The target is an ABM domain-containing protein from Bacteroidota, and the binder is an antibody Fv made of a VH and a VL chain.

Target sequence: MEKKVDTRGTVMAMATYKAKPGNEAALMQLVEKHLPALRELGLATDKTNYVAQAKDGTIIEVFEWTSTSAISAAHQHPAISAIWEKMILIGEFPPISTLAETQRPFPGFAMIG

Starting binder: VH: DVQLKQSGPGLVQPSQSLSITCTVSGFELEDYNMHWVRQSPGKGLEWLGVIWYDGDTPYNAAFISRLTISKDNSKSQVFFKMNSLQANDTGIYYCGRADFILRSSYWGQGTSVTVSS VL: DIQMTQTTSSLSASLGDRVTISCRASQDISNKLNWYQQKPDGTVKLLIYYADNLASGVPSRFSGSGSGTDYSLTISNLEQEDIATYFCQQSYSLPLTFGGGTKLEIK

Structure prediction before any mutation:
Amino acid sequence: MEKKVDTRGTVMAMATYKAKPGNEAALMQLVEKHLPALRELGLATDKTNYVAQAKDGTIIEVFEWTSTSAISAAHQHPAISAIWEKMILIGEFPPISTLAETQRPFPGFAMIG
Amino acid sequence: DVQLKQSGPGLVQPSQSLSITCTVSGFELEDYNMHWVRQSPGKGLEWLGVIWYDGDTPYNAAFISRLTISKDNSKSQVFFKMNSLQANDTGIYYCGRADFILRSSYWGQGTSVTVSS
Amino acid sequence: DIQMTQTTSSLSASLGDRVTISCRASQDISNKLNWYQQKPDGTVKLLIYYADNLASGVPSRFSGSGSGTDYSLTISNLEQEDIATYFCQQSYSLPLTFGGGTKLEIK
Repeated sequence: MEKKVDTRGTVMAMATYKAKPGNEAALMQLVEKHLPALRELGLATDKTNYVAQAKDGTIIEVFEWTSTSAISAAHQHPAISAIWEKMILIGEFPPISTLAETQRPFPGFAMIG
Repeated sequence: DVQLKQSGPGLVQPSQSLSITCTVSGFELEDYNMHWVRQSPGKGLEWLGVIWYDGDTPYNAAFISRLTISKDNSKSQVFFKMNSLQANDTGIYYCGRADFILRSSYWGQGTSVTVSS
Repeated sequence: DIQMTQTTSSLSASLGDRVTISCRASQDISNKLNWYQQKPDGTVKLLIYYADNLASGVPSRFSGSGSGTDYSLTISNLEQEDIATYFCQQSYSLPLTFGGGTKLEIK
């Protein structure tokens, strides 16, 4: 028996991006290109995304993958990997649990974009 | 198959420019980041710069005043130009596709450059 | 800039030996450390990425280890084809920087 629990087959993503010092603007530009690249490949839905920032400057992006297999496809797609390799050199992808706001029952983040 | 083929002059006179074309096959250049590295007797391996998938080109600060990297995705070519060469620029110049997320790295055959003193 | 140091510039060993090549970064590079092999003919190949991951097509006798500032490449059961110069390279930040290389020779 399969363990399918979703009613739509899509997956909510909560991505984090933290710039290395001096690279804040460059990383924001990459974040702005990331979701459109996924959408062009059919890996993310057209539903409105949310982009916010934690107090420590970490960018949070909430968006919707078209499926769990779309996540795997992104990890293997050269165009997406090229974006991620640029991001890795100017920033980091910390676990969201490292943000101070997440230690409270009702975390909030300032909206950006 | 992935291949990076470099054109190249062997001999360059002092204060002149070096131009190398890296022609790629087996992949779409617009989807990858392309690096340039040189190897010299005095300084070993030095990273010179990268042209990102989107055309942005950060350079090593030591070379930024005289280095230009560009590309033409439709021709599958990356262009390297360095001005004002001197004797200590003698070495082997490589283009490379470094894909750590894809677990691969491909280097051109190298272009041997000699700057006569 | 992050300086990468390979204190051993050359090394001699016998076929079948186990050798270890060391690399030190001038700061913590969070395992963003690659190893490259350069054959005598100039051909360069990635062996190890992110300190301990084997690159595609690389024999399992190659392995990487380390963290923080100290990293190592180990070659077990040394073969004739392993005659090469080995370079570490940090991918933590630009500019990318390389160690000075360790030339491996077979007795």

Everything below, structures and effects on binding alike, is computed from predicted models of the interface, and nothing has been measured in a lab.

The first mutant carries two mutations in CDR-L3, Y92W and L94Y in VL (residues are counted straight along each chain). In the parent sequence, VL Y92 packs against the target's K20 and also bonds to it through its backbone, while VL L94 only grazes the target's L89. The hold of this mutant on the target is predicted to be far looser than the parent's. The model no longer settles on a trustworthy arrangement, so there are no new contacts to read. Tryptophan keeps the aromatic character but is bulkier, and tyrosine is larger and more polar than leucine; crowding may be the trouble, though the pair can't be separated here. The parent sequence stays as it was.

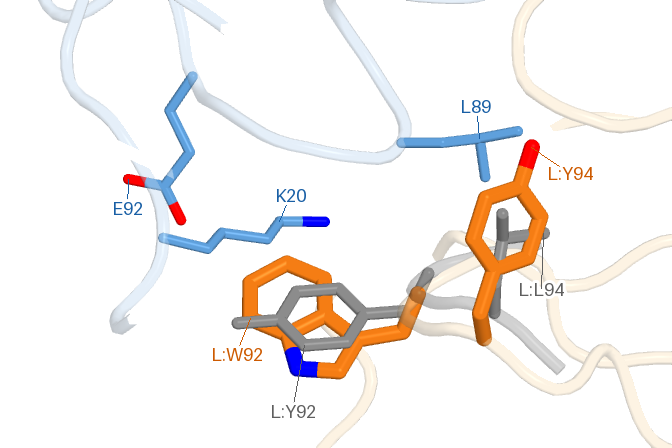
Close-up of Y92W and L94Y in VL, laid onto the parent's pose, with the old side chains in gray, the new ones in orange and the target's K20, L89 and E92 in blue. These views use one predicted model apiece and draw its polar contacts as dashes; the discussion ignores those that don't recur across predictions.

The next mutant moves to VH, with D31N in CDR-H1 and Y53F in CDR-H2. VH D31 packs on the target's P78 and A79, and VH Y53 packs on A82 and I83. The predicted binding call against the target is a gain, so this mutant becomes the parent sequence. N31 keeps the same two neighbors, while F53 now also reaches the target's L30 and K86. A plausible reason is that phenylalanine, lacking tyrosine's hydroxyl, is more at home among greasy residues such as L30, A82 and I83, but N31 arrives at the same time and may contribute.

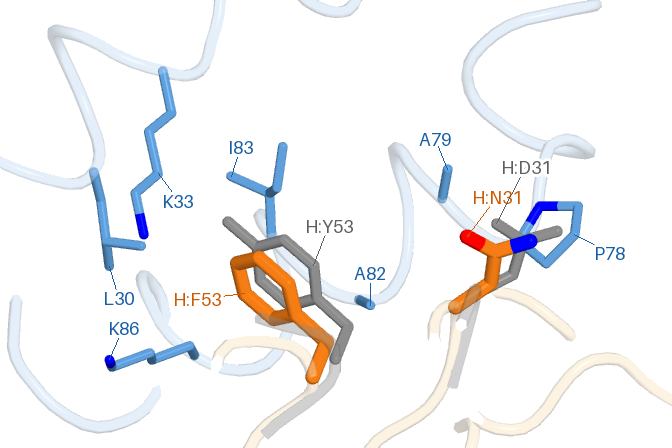
Close-up of Y53F and D31N in VH, with the target's L30, K33, P78, A79, A82, I83 and K86.

Now consider N33A in VH CDR-H1 together with Y92N in VL CDR-L3. VH N33 packs on the target's A82 and its side chain hydrogen-bonds to that residue's backbone; VL Y92 is the residue that holds K20. Here is the predicted call: binding is sharply down, and the parent sequence stands. Once again the model gives no dependable arrangement. Alanine cannot make the side-chain hydrogen bond of N33, and asparagine is smaller than tyrosine and not aromatic, so either change could plausibly hurt.

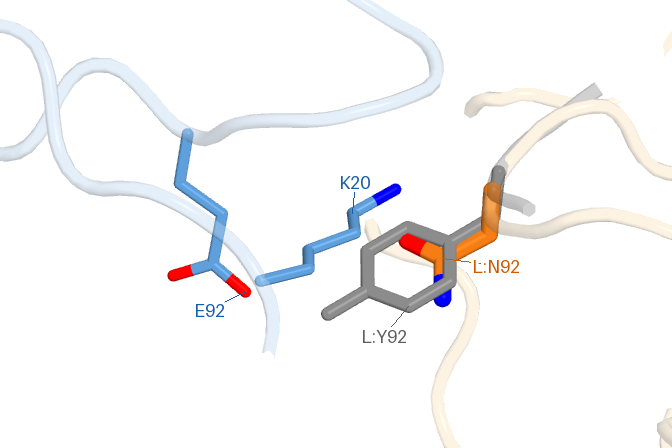
Close-up of Y92N in VL, laid onto the parent's pose, with the target's K20 and E92.

Another mutant combines I101A in VH CDR-H3 with Y50F in VL CDR-L2. VH I101 sits in the thick of things, packing on the target's S81, W84, E85 and I88 and bonding to E85 through its backbone. VL Y50 has only a light touch on E85 and I88. With these mutations, the association of the binder with the target is predicted to deteriorate, and the parent sequence is kept. A101 holds no lasting contact, nor does F50. Around them, VH F100 loses its backbone bond to E85 and VH L102 loses P78, although VH N33 picks up a hydrogen bond to E85. The likely reason is size: alanine has too little greasy surface to replace isoleucine.

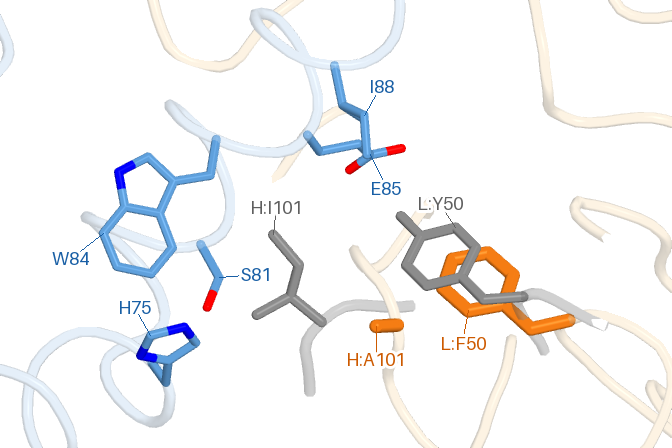
Close-up of I101A in VH and Y50F in VL, with the target's H75, S81, W84, E85 and I88.

The following mutant returns to VH positions 31 and 53, with N31V and F53Y. In the parent sequence, N31 lies on the target's P78 and A79, and F53 covers L30, A82, I83 and K86. This mutant is predicted to bind more loosely, so the parent sequence is unchanged. V31 still packs on P78 and A79, but Y53 is back to touching only A82 and I83. The smaller contact of tyrosine fits the loss, and restoring its polar hydroxyl may be the cause, though V31 could share the blame.

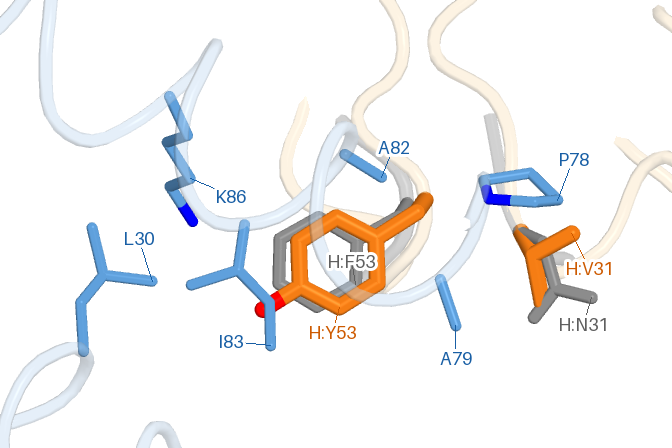
Close-up of F53Y and N31V in VH, with the target's L30, P78, A79, A82, I83 and K86.

F100E in VH CDR-H3 comes next, paired with K32Y in VL CDR-L1. VH F100 packs on the target's E85 and bonds to it through its backbone, while VL K32 brushes I88. The double mutation is predicted to loosen the binder's grip on the target by a wide margin, and the parent sequence holds its place. E100 has no steady contact, and neighboring VH I101 loses its own backbone bond to E85. Y32 does pack on I88, but that doesn't rescue the mutant. Charge offers the simplest explanation: a glutamate placed near the target's E85 sets negative against negative.

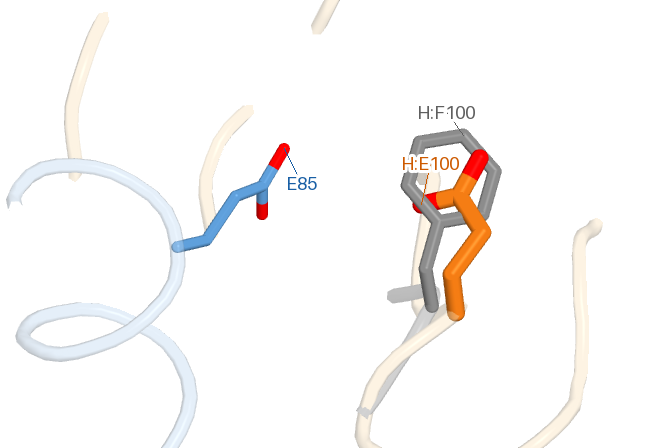
Close-up of F100E in VH, with the target's E85.

Next, N31Y in VH joins Y92R in VL. N31 rests on the target's P78 and A79, and Y92 packs on K20 and bonds to it through its backbone. The predicted hold on the target is about as it was, and the parent sequence carries on. Y31 keeps both of its neighbors. R92 keeps the backbone bond and gains a salt bridge to the target's E92, but its positive charge now sits close to that of K20. Attraction to one residue and repulsion from the other may roughly cancel.

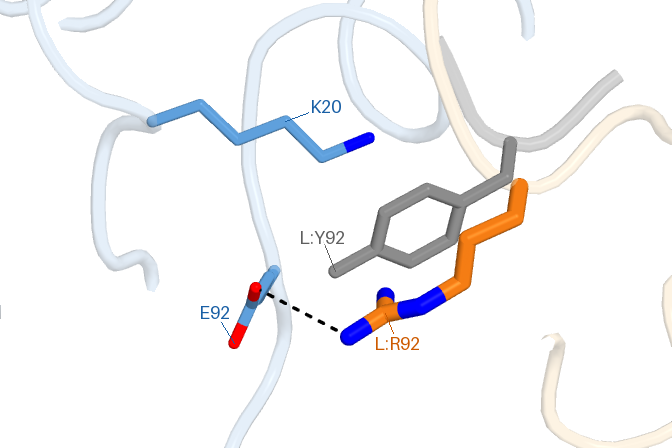
Close-up of Y92R in VL, with the target's K20 and E92.

L102I in VH CDR-H3 is then tried with Y92K in VL CDR-L3. VH L102 packs on the target's Q76, P78 and S81, and VL Y92 plays its usual part at K20. The predicted binding call is no change, or close to it, so the parent sequence remains. I102 keeps P78 and S81 but loses Q76, and K92 keeps only its backbone bond to K20. Backbone bonds from VH F100 and I101 to E85 disappear, while VH N33 and H35 gain hydrogen bonds to that same residue. Isoleucine is as greasy as leucine and similar in size, which may be why the swap is tolerated.

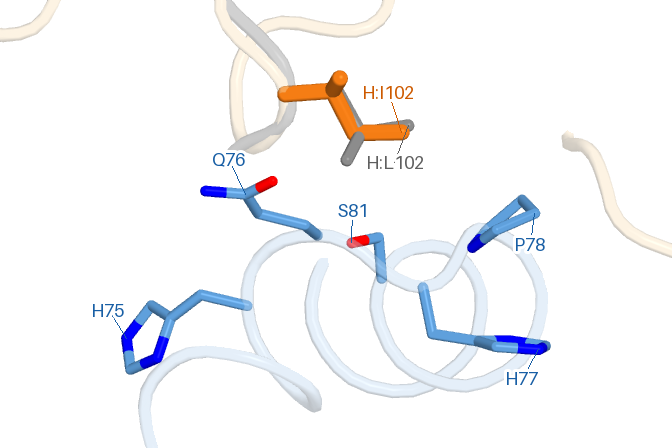
Close-up of L102I in VH, with the target's H75, Q76, H77, P78 and S81.

Two neighbors in VL CDR-L3 change in the next mutant: Y92N and S93T. Y92 is the K20 contact, and S93 only skims the target's K20 and L89. The predicted call here is that binding is down, and the parent sequence stays. N92 is left with a faint touch on K20, and T93 has no steady contact. Asparagine is shorter than tyrosine and lacks its aromatic ring, which probably explains the weakened contact, although S93T is not ruled out as a contributor.

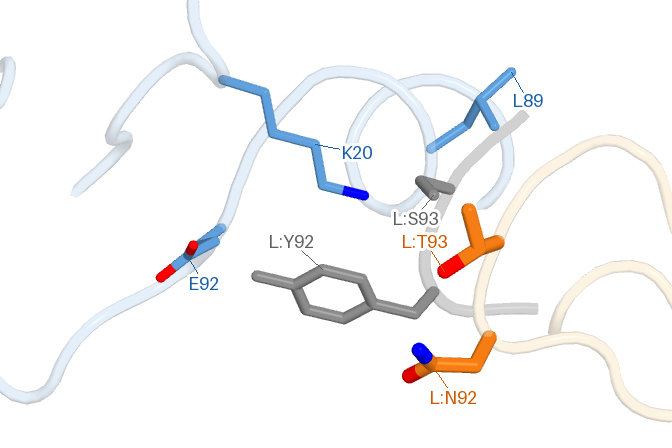
Close-up of Y92N and S93T in VL, with the target's K20, L89 and E92.

D56N in VH CDR-H2 is paired with K32I in VL CDR-L1. VH D56 forms a salt bridge with the target's K86, and VL K32 lies lightly against I88. The association with the target is predicted to deteriorate badly, so the parent sequence is retained, and the model finds no reliable arrangement. Asparagine is neutral and cannot form a salt bridge with a lysine, which makes D56N a reasonable suspect, but K32I changes at the same moment.

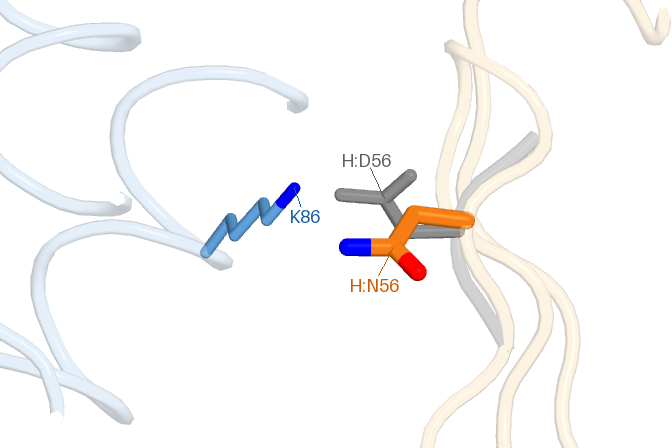
Close-up of D56N in VH, laid onto the parent's pose, with the target's K86.

I101M in VH CDR-H3 now comes with Y92K in VL CDR-L3. I101 packs on the target's S81, W84, E85 and I88, and Y92 on K20. This mutant is predicted to bind far more loosely, and the parent sequence survives. No contacts can be read with confidence. Since Y92K did little harm alongside L102I, suspicion falls on I101M; methionine is greasy too, but longer and more flexible, so it may fit this spot less well.

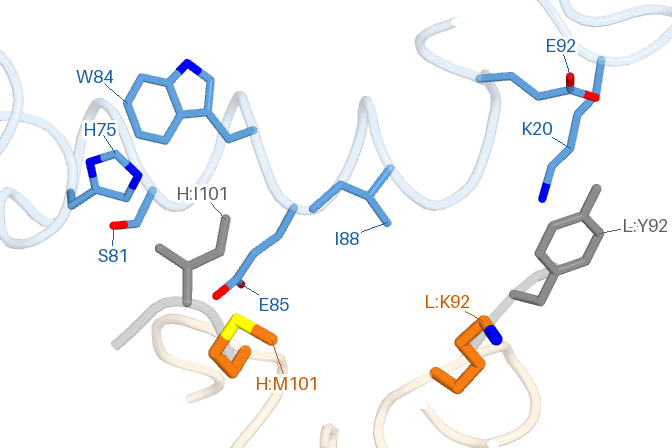
Close-up of I101M in VH and Y92K in VL, with the target's K20, H75, S81, W84, E85, I88 and E92.

The next pair is D99N in VH CDR-H3 and S93N in VL CDR-L3. VH D99 sits at the edge of contact with the target's E85, and VL S93 skims K20 and L89. Putting both onto the parent sequence is predicted to improve its grip on the target, so this mutant takes over as the parent. N99 hydrogen-bonds to S81 and packs on E85, and N93 hydrogen-bonds to K20. Removing a negative charge beside E85 probably helps, but the two mutations can't be credited separately.

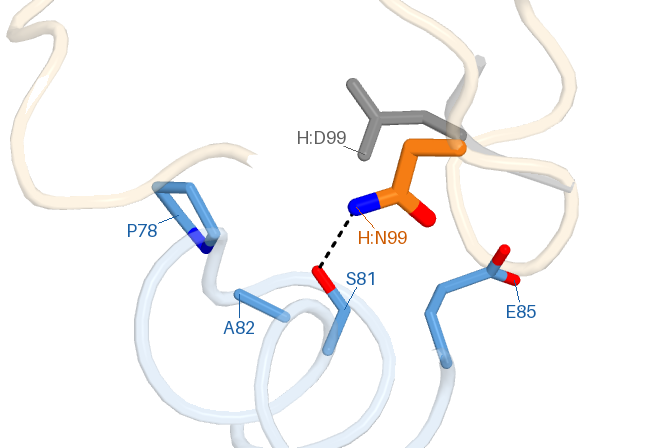
Close-up of D99N in VH, with the target's P78, S81, A82 and E85.

A98P and F100Y, both in VH CDR-H3, follow. A98 barely meets the target's E85, while F100 bonds to it through its backbone. The binder's predicted hold on the target is tighter, and this mutant becomes the new parent sequence. Y100 keeps the backbone bond, P98 makes no steady contact, and VH L102 packs on S81 again. That is a modest change, and the contacts do not really explain the gain. Proline may stiffen the loop, but that is only a guess.

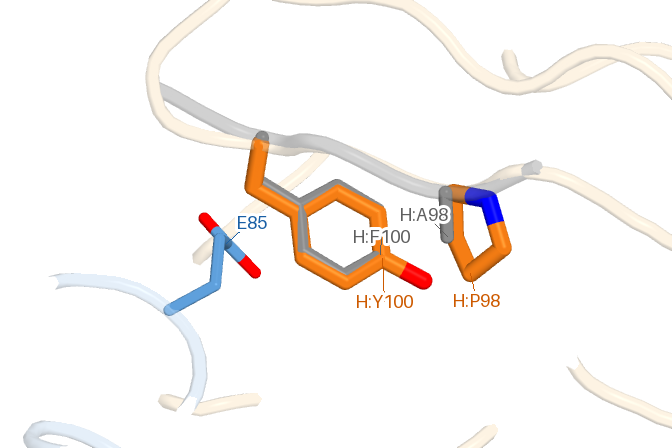
Close-up of F100Y and A98P in VH, with the target's E85.

Staying in VH CDR-H3, another mutant carries N99Y and I101H. N99 hydrogen-bonds to the target's S81 and packs on E85; I101 packs on S81, W84 and E85 and bonds to E85 through its backbone. The predicted binding call is a large loss, and the parent sequence is kept. Y99 finds no steady contact, and H101 holds only S81 and W84. The backbone bonds to E85 from positions 100 and 101 vanish, despite new hydrogen bonds to it from VH N33 and H35. Histidine is more polar than isoleucine, a likely handicap here, while Y99 gives up a useful hydrogen bond.

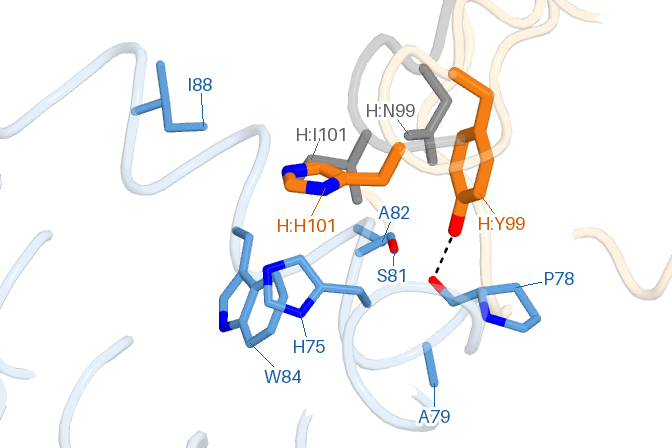
Close-up of I101H and N99Y in VH, with the target's H75, P78, A79, S81, A82, W84 and I88.

N31D in VH CDR-H1 is combined with Y50N in VL CDR-L2. N31 packs on the target's P78 and A79, and Y50 makes slight contact with E85 and I88. Here the predicted call is that binding is essentially flat, so the parent sequence stands. D31 keeps both neighbors, N50 has no steady contact, and VL K32 lets go of I88. The mild result suits a position where asparagine and aspartate, similar in size, pack on the same two residues.

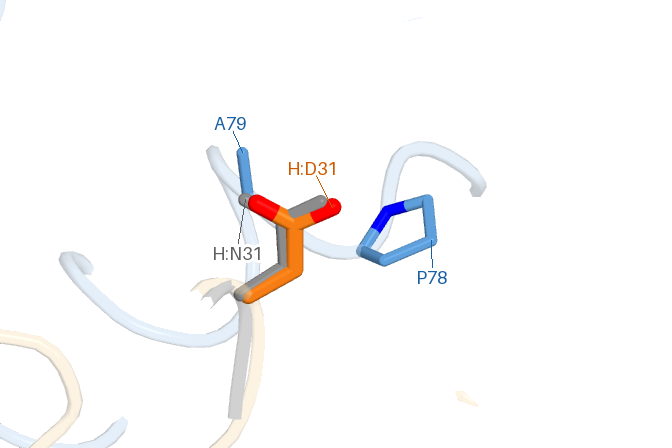
Close-up of N31D in VH, with the target's P78 and A79.

That leaves the mutant with A98P and F100Y as the best overall. Compared with the starting binder it carries D31N, Y53F, A98P, D99N and F100Y in VH and S93N in VL, and it is predicted to bind far more tightly.

Best binder: VH: DVQLKQSGPGLVQPSQSLSITCTVSGFELENYNMHWVRQSPGKGLEWLGVIWFDGDTPYNAAFISRLTISKDNSKSQVFFKMNSLQANDTGIYYCGRPNYILRSSYWGQGTSVTVSS VL: DIQMTQTTSSLSASLGDRVTISCRASQDISNKLNWYQQKPDGTVKLLIYYADNLASGVPSRFSGSGSGTDYSLTISNLEQEDIATYFCQQSYNLPLTFGGGTKLEIK

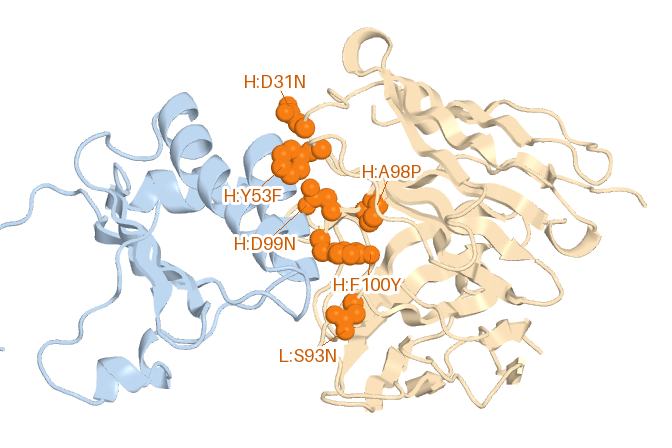
The whole complex of the best binder, with the target in pale blue, the binder in pale orange and the side chains that differ from the start as orange spheres.

What does this target want from a binder? The predictions favor a greasy, well-fitted side chain at VH 101, set against the target's S81, W84 and E85. Alanine, methionine and histidine all appear there in losing mutants, though always with a partner mutation. At VH 102, leucine serves well and isoleucine seems acceptable.

VH 53 favors phenylalanine over tyrosine beside L30, A82, I83 and K86, though position 31 changed alongside it both times. Position 31 itself looks forgiving: asparagine, aspartate and tyrosine all pack on P78 and A79, and valine is seen only in a losing pair.

Charge deserves care. The target's K33 and K86 are met by acids at VH 54 and 56, and the one mutant that neutralizes D56 fares badly. Around E85 the advice reverses: avoid adding negative charge at VH 100, and prefer asparagine to aspartate at VH 99.

In VL, position 92 suits tyrosine against K20. Arginine and lysine can be tolerated, asparagine does poorly in both of its pairings, and tryptophan is doubtful. Asparagine at VL 93 comes with a useful hydrogen bond to K20, but its own share of the gain remains unknown.